The starting design is an antibody Fv directed at a DUF3088 domain-containing protein from Sphingopyxis. Nothing here has been tested at the bench: the structures and every change in binding come from computation.

Target sequence: MCMQPMLYLLKPADEDPPVVCPESALVEGLLVYYPAILDAVGVKRIGFARPRPDLVAALGEAYQGAPVLHFPKGAETPADAEATPEGERFLAGPDAIASYFASLGLAGRLAS

Starting design: VH: EVQLVESGGGLVQPGGSLRLSCAASGFLVRSLTMSWVRQAPGKGLEWVATIEAGSGDTYYLDSVKGRFTISRDSSKNTLYLQMNSLRAEDTAVYYCAPEQDGAFDYWGQGTLVTVSS VL: DIQMTQSPSSLSASVGDRVTITCKASQNIKDKLAWYQQKPGKAPKTLIYLASFLFTGVPSRFSGSGSGTDFTLTISSLQPEDFATYFCLQNDGKVATFGQGTKVEIK

Predicted starting complex, target first:
């Protein structure tokens, strides 16, 4: 019925020692502080290393950054949402994603 | 498919000006951090300028500050480098490239700028 | 400004040799380092990003290591197609600096 945005987060890389994406970890922290976010978005935890097939399929090969919030076709999006040439809409990075959640009343704002 | 086509290079006298263009396809230039990188004939690679995704904040190599301006036009999906007060040392092939994870994954073929009397 | 010191400036090696190229940063850059290969007349090609991650399609004989200030590119068994110039890059998304390059000649 209603499609939800999909939040893509990087899992720690399987290295020795493991490598963590600090921006994905920040957004993971928001999900812990504000679990109601999970009622509004889906979450995919994807492999750290490129290629990142789920992001390539969603946004194209040029847009493999994470964390990213990808909006379904036809959804209302924030004015500052980025676009692909194919018309996919997304927010990139923890600041834009956190501001969006805050604008919906789902989370607090990030301290500067 | 990602493609980058640089253009606007040519022969110019010292003190002259040129504007380089980088036409992009497969992504929107506003949505990725974009850089210009140059290579003098027979020399190494040198970063020149960056424009950040979204915000459009710009950064320059010290030797080009005040002379070069990086910009973009979202309606034409094109990155620009305005080069003023050109010097012989600016002679190089100029590449544009988007940035991901600290690397430049896609490069054009470059456009040659020759600054000579 | 961050300076990148790459060594050696050139080397000659035989097919099958293990080749090591180093980059030193003038300050801590964590793992924000990439390695590039460039053949004459061609644009550079990414080998390694974030110090140690192999880029798509790059043969497994290439590897990167290091963090902080000292970084190494290793070719475990040099092949004839590996004749090229290699560059390291530090890039924080704002300002970037390439190493001077290392020319690898096959003997």
């Amino acid at each position: 019925m209603c499609m939800q945005p999909m939040l893509y987060l990087l899992k720690p890389a399987d290295e020795d020692p493991p490598v963590v994406c600090p921006e994905s970890a920040l957004v993971e922290g928001l999900l812990v502080y504000y679990p109601a976010i999970l009622d509004a978005v889906g979450v995919k935890r994807i492999g750290f290393a490129r290629p990142r097939p789920d992001l390539v399929a969603a946004l194209g090969e040029a847009y493999q950054g994470a964390p990213v919030l990808h909006f379904p076709k036809g959804a209302e999006t924030p004015a500052d949402a980025e676009a692909t040439p194919e018309g996919e809409r997304f927010l990139a990075g923890p600041d834009a994603i956190a501001s969006y959640f805050a604008s919906l009343g789902l989370a607090g704002r990030l301290a500067s | 498919e990602v493609q980058l086509v640089e253009s606007g290079g040519g022969l110019v006298q010292p003190g002259g000006s040129l504007r380089l263009s980088c036409a992009a396809s497969g992504f929107l230039v506003r949505s990725l951090t974009m850089s210009w990188v140059r290579q003098a004939p027979g020399k190494g690679l040198e970063w020149v300028a960056t424009i950040e995704a979204g915000s459009g904040d710009t950064y320059y190599l010290d030797s080009v500050k005040g002379r070069f301006t990086i910009s973009r036009d979202s309606s034409k999906n094109t990155l620009y480098l305005q080069m003023n007060s050109l010097r012989a040392e600016d002679t190089a092939v100029y590449y544009c490239a988007p940035e991901q994870d600290g690397a430049f994954d896609y490069w054009g073929q470059g456009t040659l700028v020759t600054v000579s009397s | 400004d961050i300076q990148m010191t790459q060594s050696p400036s050139s080397l000659s090696a035989s097919v099958g040799d293990r080749v090591t190229i180093t980059c030193k940063a003038s300050q801590n850059i964590k793992d924000k380092l990439a390695w590039y290969q460039q053949k004459p007349g061609k644009a550079p090609k990414t080998l390694i990003y974030l110090a140690s991650f192999l880029f798509t399609g790059v043969p497994s004989r290439f590897s990167g290591s290091g963090s902080g200030t000292d970084f190494t590119l290793t070719i475990s068994s040099l092949q004839p197609e590996d004749f090229a110039t290699y560059f390291c890059l530090q890039n924080d998304g704002k300002v970037a600096t390439f190493g001077q390059g290392t020319k690898v000649e096959i003997k």

Residues are numbered sequentially along each chain, not by an antibody convention. The Fv sits mostly on target loops. Heavy-chain CDR-H1 lies against the target's Ala62, Tyr63 and the stretch from Glu82 to Pro85, while CDR-H3 meets the target's Arg50 and Arg52. Light-chain CDR-L2 covers a largely nonpolar patch around the target's Phe48, and light-chain Tyr49 rests against Arg50. Each candidate is made from the working design, the best so far, and compared with it.

What happens with heavy-chain p.Gln100Arg? This CDR-H3 glutamine hydrogen-bonds to the target's Arg50 and to the backbone of Ala62. The candidate ranks far worse, and Gln100 stays. No reliable bound arrangement emerges, so there are no new contacts to inspect. A plausible reading is that a longer, positive side chain is repelled by Arg50.

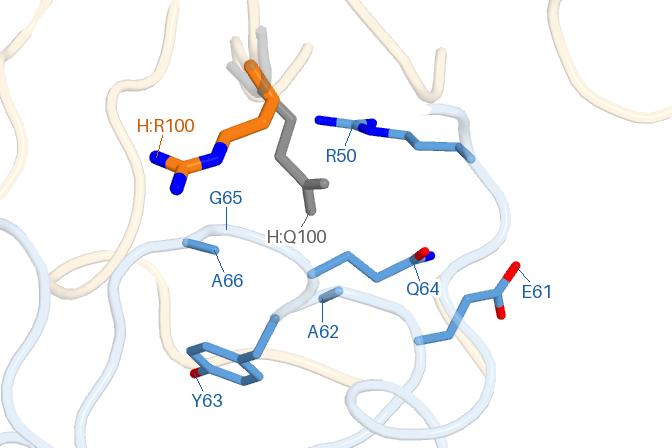
Heavy-chain p.Gln100Arg near the target's Arg50, Ala62 and Tyr63, with the old side chain gray, the new one orange and target residues blue. In every panel, a dashed line is a polar contact in that particular model; some don't hold up in repeat predictions, and the text doesn't count them.

How does heavy-chain p.Asp101Tyr fare next door? The aspartate forms salt bridges with the target's Arg50 and Arg52. Predicted affinity is much lower, and the mutation is dropped. The Fv no longer docks convincingly, probably because a bulky, neutral ring cannot replace a compact negative charge between arginines.

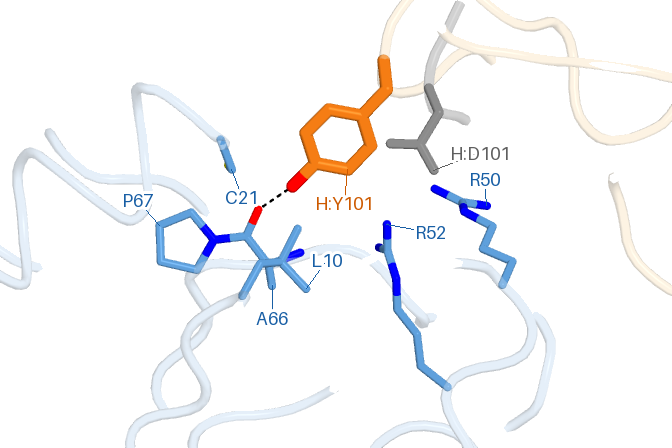
Heavy-chain p.Asp101Tyr with the target's Arg50 and Arg52.

What about heavy-chain p.Gly26Arg + p.Leu28Arg in CDR-H1? Gly26 only grazes the target, while Leu28 makes a backbone hydrogen bond to Tyr63 and lies against Ala83, Thr84 and Pro85. This candidate is a better predicted binder and becomes the working design. Arg26 forms a salt bridge with the target's Glu86, and Arg28 keeps the backbone bond and the packing on Thr84 and Pro85. Heavy-chain Ser31 and Leu32 give up some contacts. Positive charge may suit this acidic stretch, but the mutations arrive together, so neither can claim the gain.

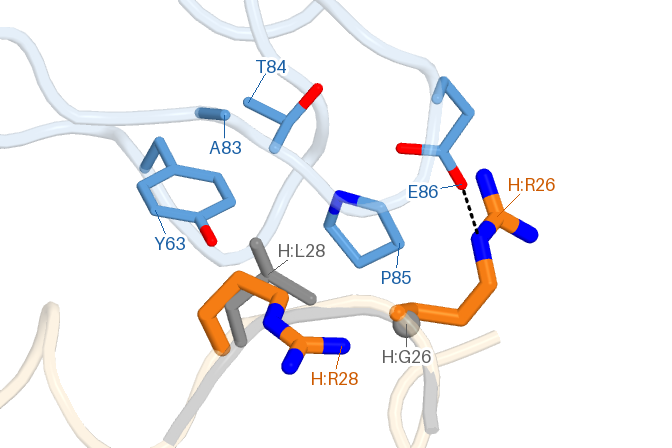
Heavy-chain p.Gly26Arg + p.Leu28Arg with the target's Tyr63, Thr84, Pro85 and Glu86.

Where does heavy-chain p.Tyr106Arg + light-chain p.Phe53Gly lead? Tyr106, in CDR-H3, brushes the target's Glu61 and Ala62. Phe53, in CDR-L2, nestles against Ala13, Glu15, Val19, Phe48 and Ala49. The pair underperforms badly in silico and is set aside, with no dependable placement on the target. Removing so well-packed a ring is the natural suspect, though the arginine could also contribute.

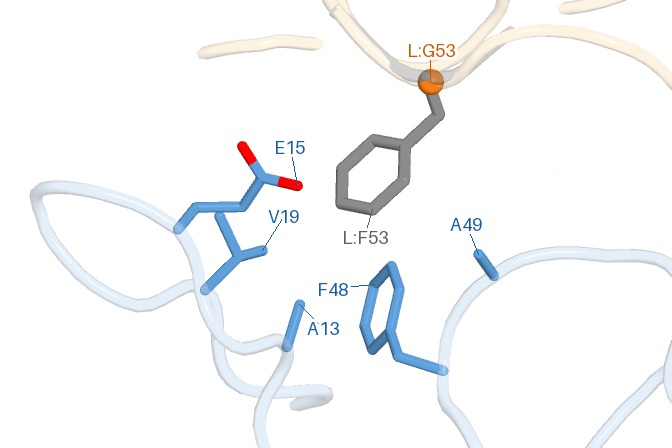
Light-chain p.Phe53Gly overlaid on the earlier design's pose, with the target's Ala13, Glu15, Val19, Phe48 and Ala49.

What does heavy-chain p.Asp105Arg do? This CDR-H3 aspartate makes a salt bridge with the target's Arg50. The result is a far poorer predicted binder, so the working design is unchanged. The model cannot settle on a complex, and placing a positive charge beside Arg50 is the likely cause.

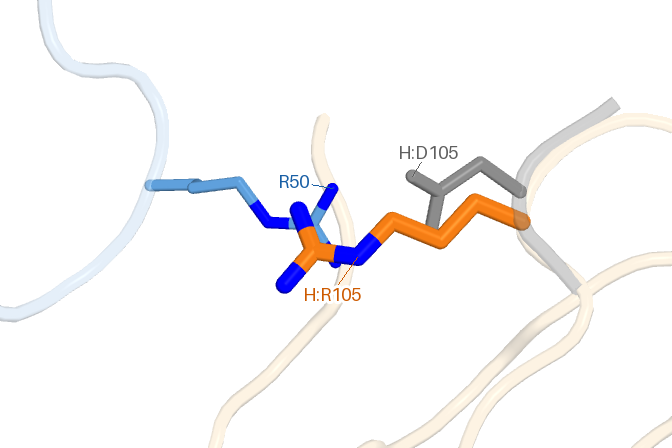
Heavy-chain p.Asp105Arg overlaid on the earlier design's pose, with the target's Arg50.

How does CDR-H1 respond to heavy-chain p.Phe27Tyr + p.Arg28Lys? Phe27 leans on the target's Ala62 and Tyr63, and Arg28 bonds through the backbone to Tyr63 while touching Thr84 and Pro85. Although both mutations are chemically conservative, the candidate ranks far worse and is discarded. Its position on the target is too uncertain to interpret. The added hydroxyl may fit poorly, or lysine may pack less well than arginine, and the pair cannot tell us which.

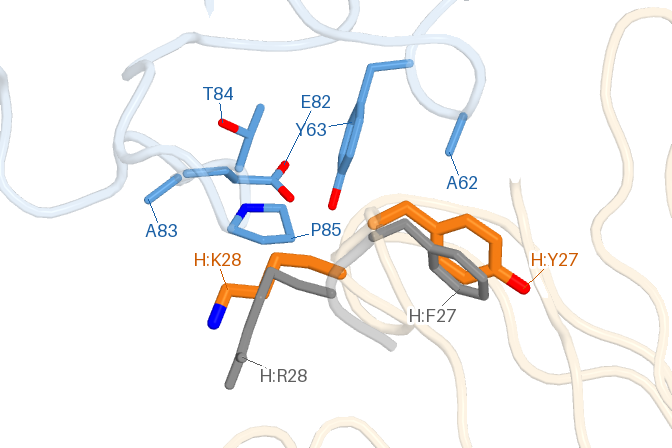
Heavy-chain p.Phe27Tyr + p.Arg28Lys with the target's Ala62, Tyr63, Thr84 and Pro85.

What follows from heavy-chain p.Arg26Trp? The arginine pairs with the target's Glu86. Predicted affinity is much lower, and Arg26 remains. Tryptophan only skims Ala62, Tyr63, Pro85 and Glu86, while heavy-chain Ser31 regains packing on Glu82. The salt bridge is gone, but that need not explain the drop: a large, rigid ring may simply be hard to accommodate here.

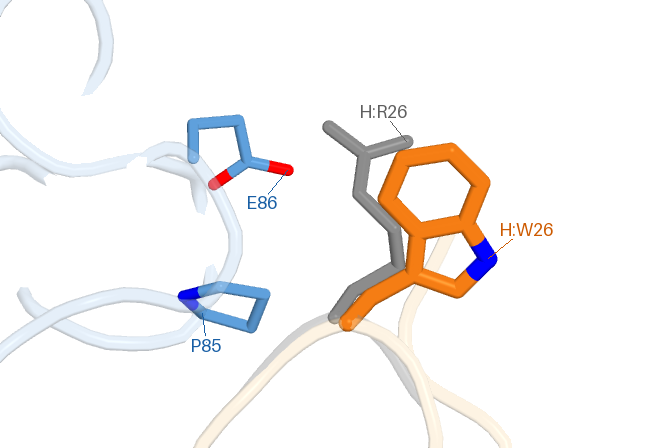
Heavy-chain p.Arg26Trp with the target's Pro85 and Glu86.

What comes of heavy-chain p.Asp105Phe? Again the residue being replaced is an aspartate salt-bridged to the target's Arg50. The candidate outperforms the working design in silico and takes its place. Phe105 packs against Arg50, and heavy-chain Tyr106 now both touches and hydrogen-bonds to the target's Glu61, although light-chain Phe55 loses its contact with Arg50. Aromatic rings can lie favorably against arginine, which may be why phenylalanine suits a position that tolerates a negative charge and rejects a positive one.

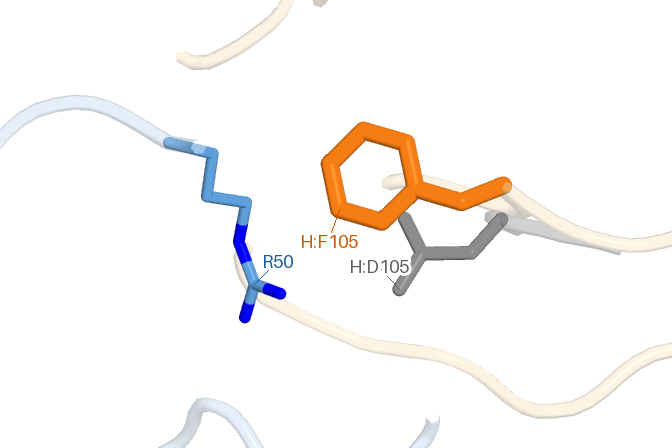
Heavy-chain p.Asp105Phe with the target's Arg50.

And heavy-chain p.Leu32Gly + light-chain p.Phe53Lys? Leu32, in CDR-H1, now has only a glancing contact with the target's Ala62, whereas Phe53 covers the patch around Val19 and Phe48. This combination ranks far worse and is not kept. No trustworthy complex is predicted. Lysine is probably a poor match for that nonpolar patch, but glycine might also loosen CDR-H1.

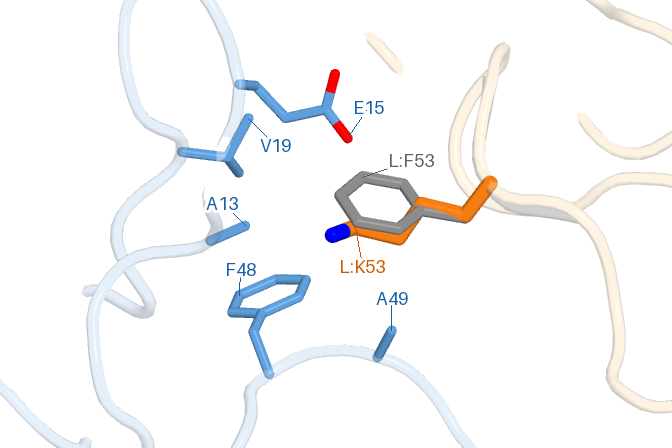
Light-chain p.Phe53Lys overlaid on the earlier design's pose, with the target's Glu15, Val19 and Phe48.

What is the effect of heavy-chain p.Gly54Lys? This CDR-H2 glycine has no consistent contact with the target. Predicted affinity is higher, and the lysine joins the working design. It hydrogen-bonds to the backbone of the target's Ala92, and heavy-chain Ser31 gains a hydrogen bond to Tyr63. A long, flexible donor seems to reach a surface that glycine could not.

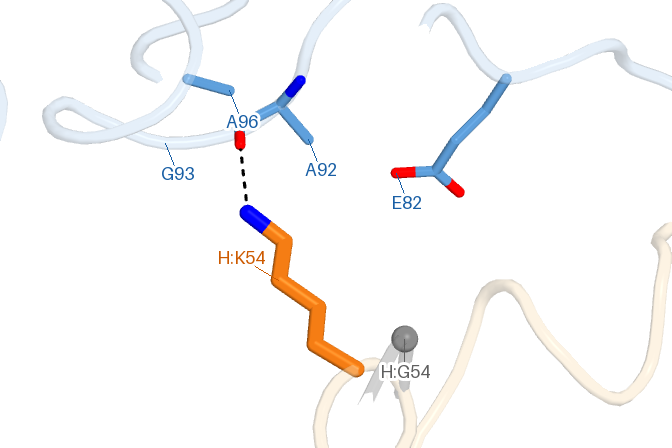
Heavy-chain p.Gly54Lys with the target's Glu82, Ala92, Gly93 and Ala96.

How does heavy-chain p.Arg26Ser compare? Arg26 is still paired with the target's Glu86. The candidate ranks about the same, so the working design keeps its arginine. Serine makes only faint contact with Ala62, Tyr63 and Pro85. The salt bridge therefore appears to add little, and the tryptophan's result more likely reflects bulk or shape than lost charge.

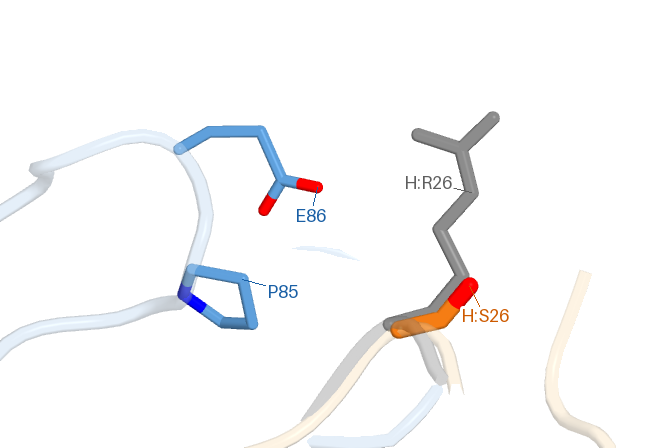
Heavy-chain p.Arg26Ser with the target's Pro85 and Glu86.

What happens with light-chain p.Phe53Arg? The ring being exchanged contacts the target's Ala13, Glu15, Val19, Phe48 and Ala49. The candidate is a much poorer predicted binder, and Phe53 stays. Arginine forms a salt bridge with Glu15 and still touches Phe48, but the remaining packing disappears, as does the contact of light-chain Leu50 with Phe48. With this position changed alone, the inference is firmer: a charge pair does not make up for broad nonpolar coverage.

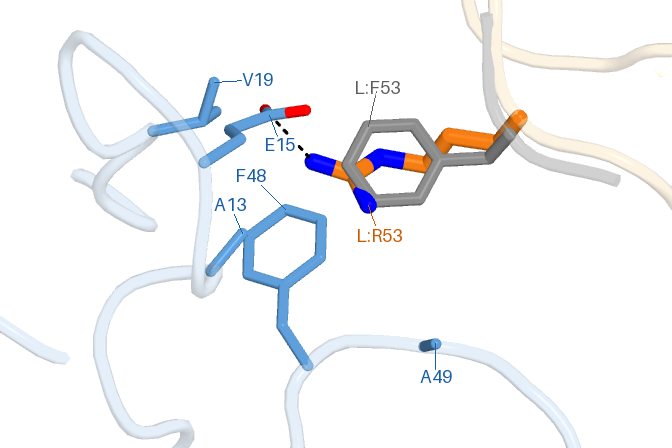
Light-chain p.Phe53Arg with the target's Ala13, Glu15, Val19, Phe48 and Ala49.

What about light-chain p.Asp31Leu? This CDR-L1 aspartate makes no lasting contact with the target. The candidate ranks better and is carried forward. Leu31 settles against the target's Val19, probably extending the hydrophobic contact that light-chain Phe53 already makes there.

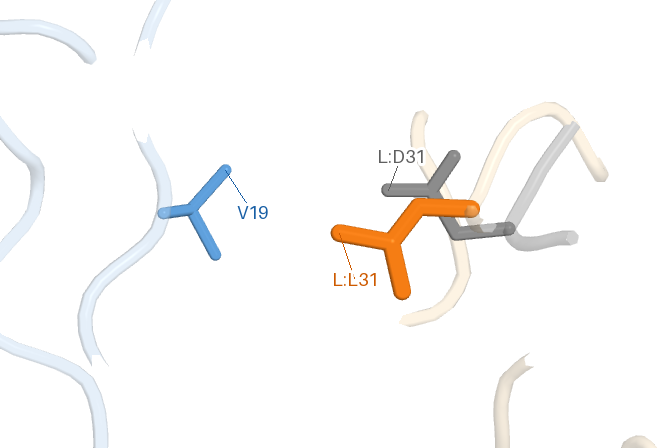
Light-chain p.Asp31Leu with the target's Val19.

How does heavy-chain p.Ser31Gly + p.Phe105Asp turn out? Ser31, in CDR-H1, hydrogen-bonds to the target's Tyr63 and Glu82 and rests on Tyr63, while Phe105 lies against Arg50. The pair underperforms in silico and is not adopted. Gly31 hardly reaches Glu82. Asp105 restores its salt bridge, and heavy-chain Gln100 regains a hydrogen bond to Arg50, but light-chain Tyr49 stops packing on that arginine. Either the missing hydroxyl or the missing ring could be responsible.

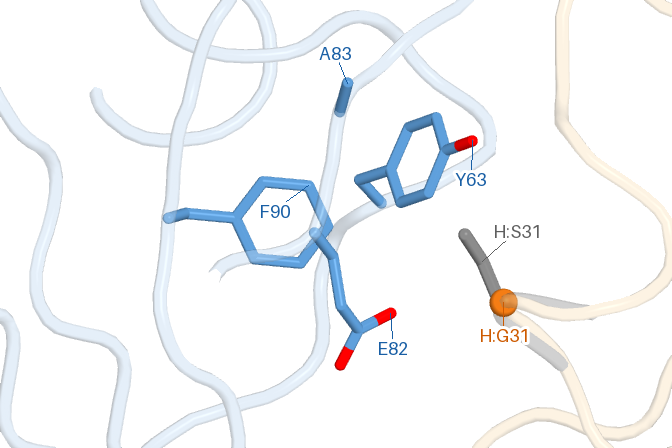
Heavy-chain p.Ser31Gly with the target's Tyr63, Glu82, Ala83 and Phe90.

What does heavy-chain p.Phe105Asp do by itself? The phenylalanine's partner is the target's Arg50. Predicted affinity is lower, so Phe105 is retained. The salt bridge returns, while heavy-chain Val2 loses its packing on Glu61 and heavy-chain Ser31 its hydrogen bond to Tyr63. This supports a preference for the ring over the charge, and it leaves the separate cost of p.Ser31Gly unresolved.

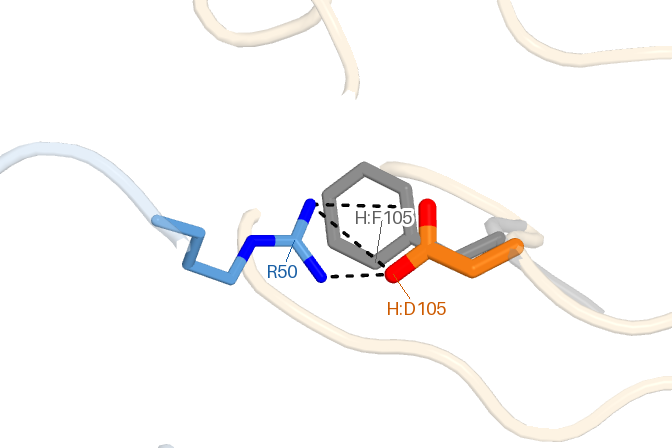
Heavy-chain p.Phe105Asp with the target's Arg50.

The best design overall carries heavy-chain p.Gly26Arg + p.Leu28Arg + p.Gly54Lys + p.Asp105Phe and light-chain p.Asp31Leu. It ranks far better than the start, and its interface is predicted with confidence.

Final design: VH: EVQLVESGGGLVQPGGSLRLSCAASRFRVRSLTMSWVRQAPGKGLEWVATIEAKSGDTYYLDSVKGRFTISRDSSKNTLYLQMNSLRAEDTAVYYCAPEQDGAFFYWGQGTLVTVSS VL: DIQMTQSPSSLSASVGDRVTITCKASQNIKLKLAWYQQKPGKAPKTLIYLASFLFTGVPSRFSGSGSGTDFTLTISSLQPEDFATYFCLQNDGKVATFGQGTKVEIK

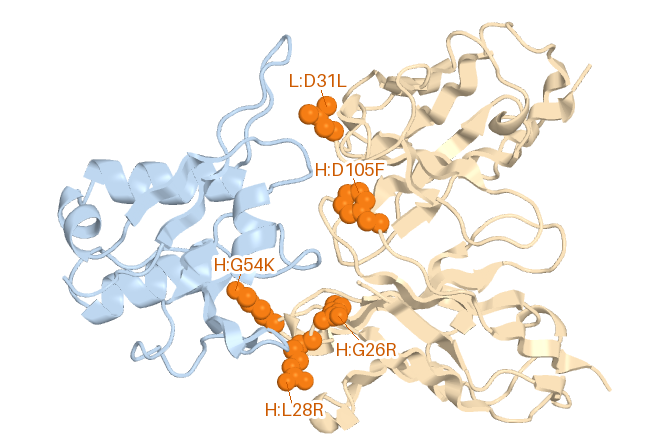
The whole final complex, with the target pale blue, the binder pale orange and the side chains that differ from the start as orange spheres.

What, then, does this target want from a binder? Around its Arg50 and Arg52, the predictions favor a compact acid at heavy-chain 101, an aromatic ring at heavy-chain 105 and the neutral, polar heavy-chain Gln100, with light-chain Tyr49 alongside. On the patch around its Val19 and Phe48, they favor hydrophobic cover from light-chain Phe53 and Leu31, next to Leu50.

Along the target's Tyr63 and Glu82 to Pro85, the preferred design holds heavy-chain Phe27, Arg28 and Ser31, though none was changed alone. A long hydrogen-bond donor at heavy-chain 54 is favored for reaching the backbone of Ala92, and heavy-chain 26 accepts arginine or serine.

The predictions argue against positive charge near Arg50, tyrosine in place of heavy-chain Asp101, tryptophan at heavy-chain 26, and giving up the ring at light-chain 53 or heavy-chain 105 for a salt bridge.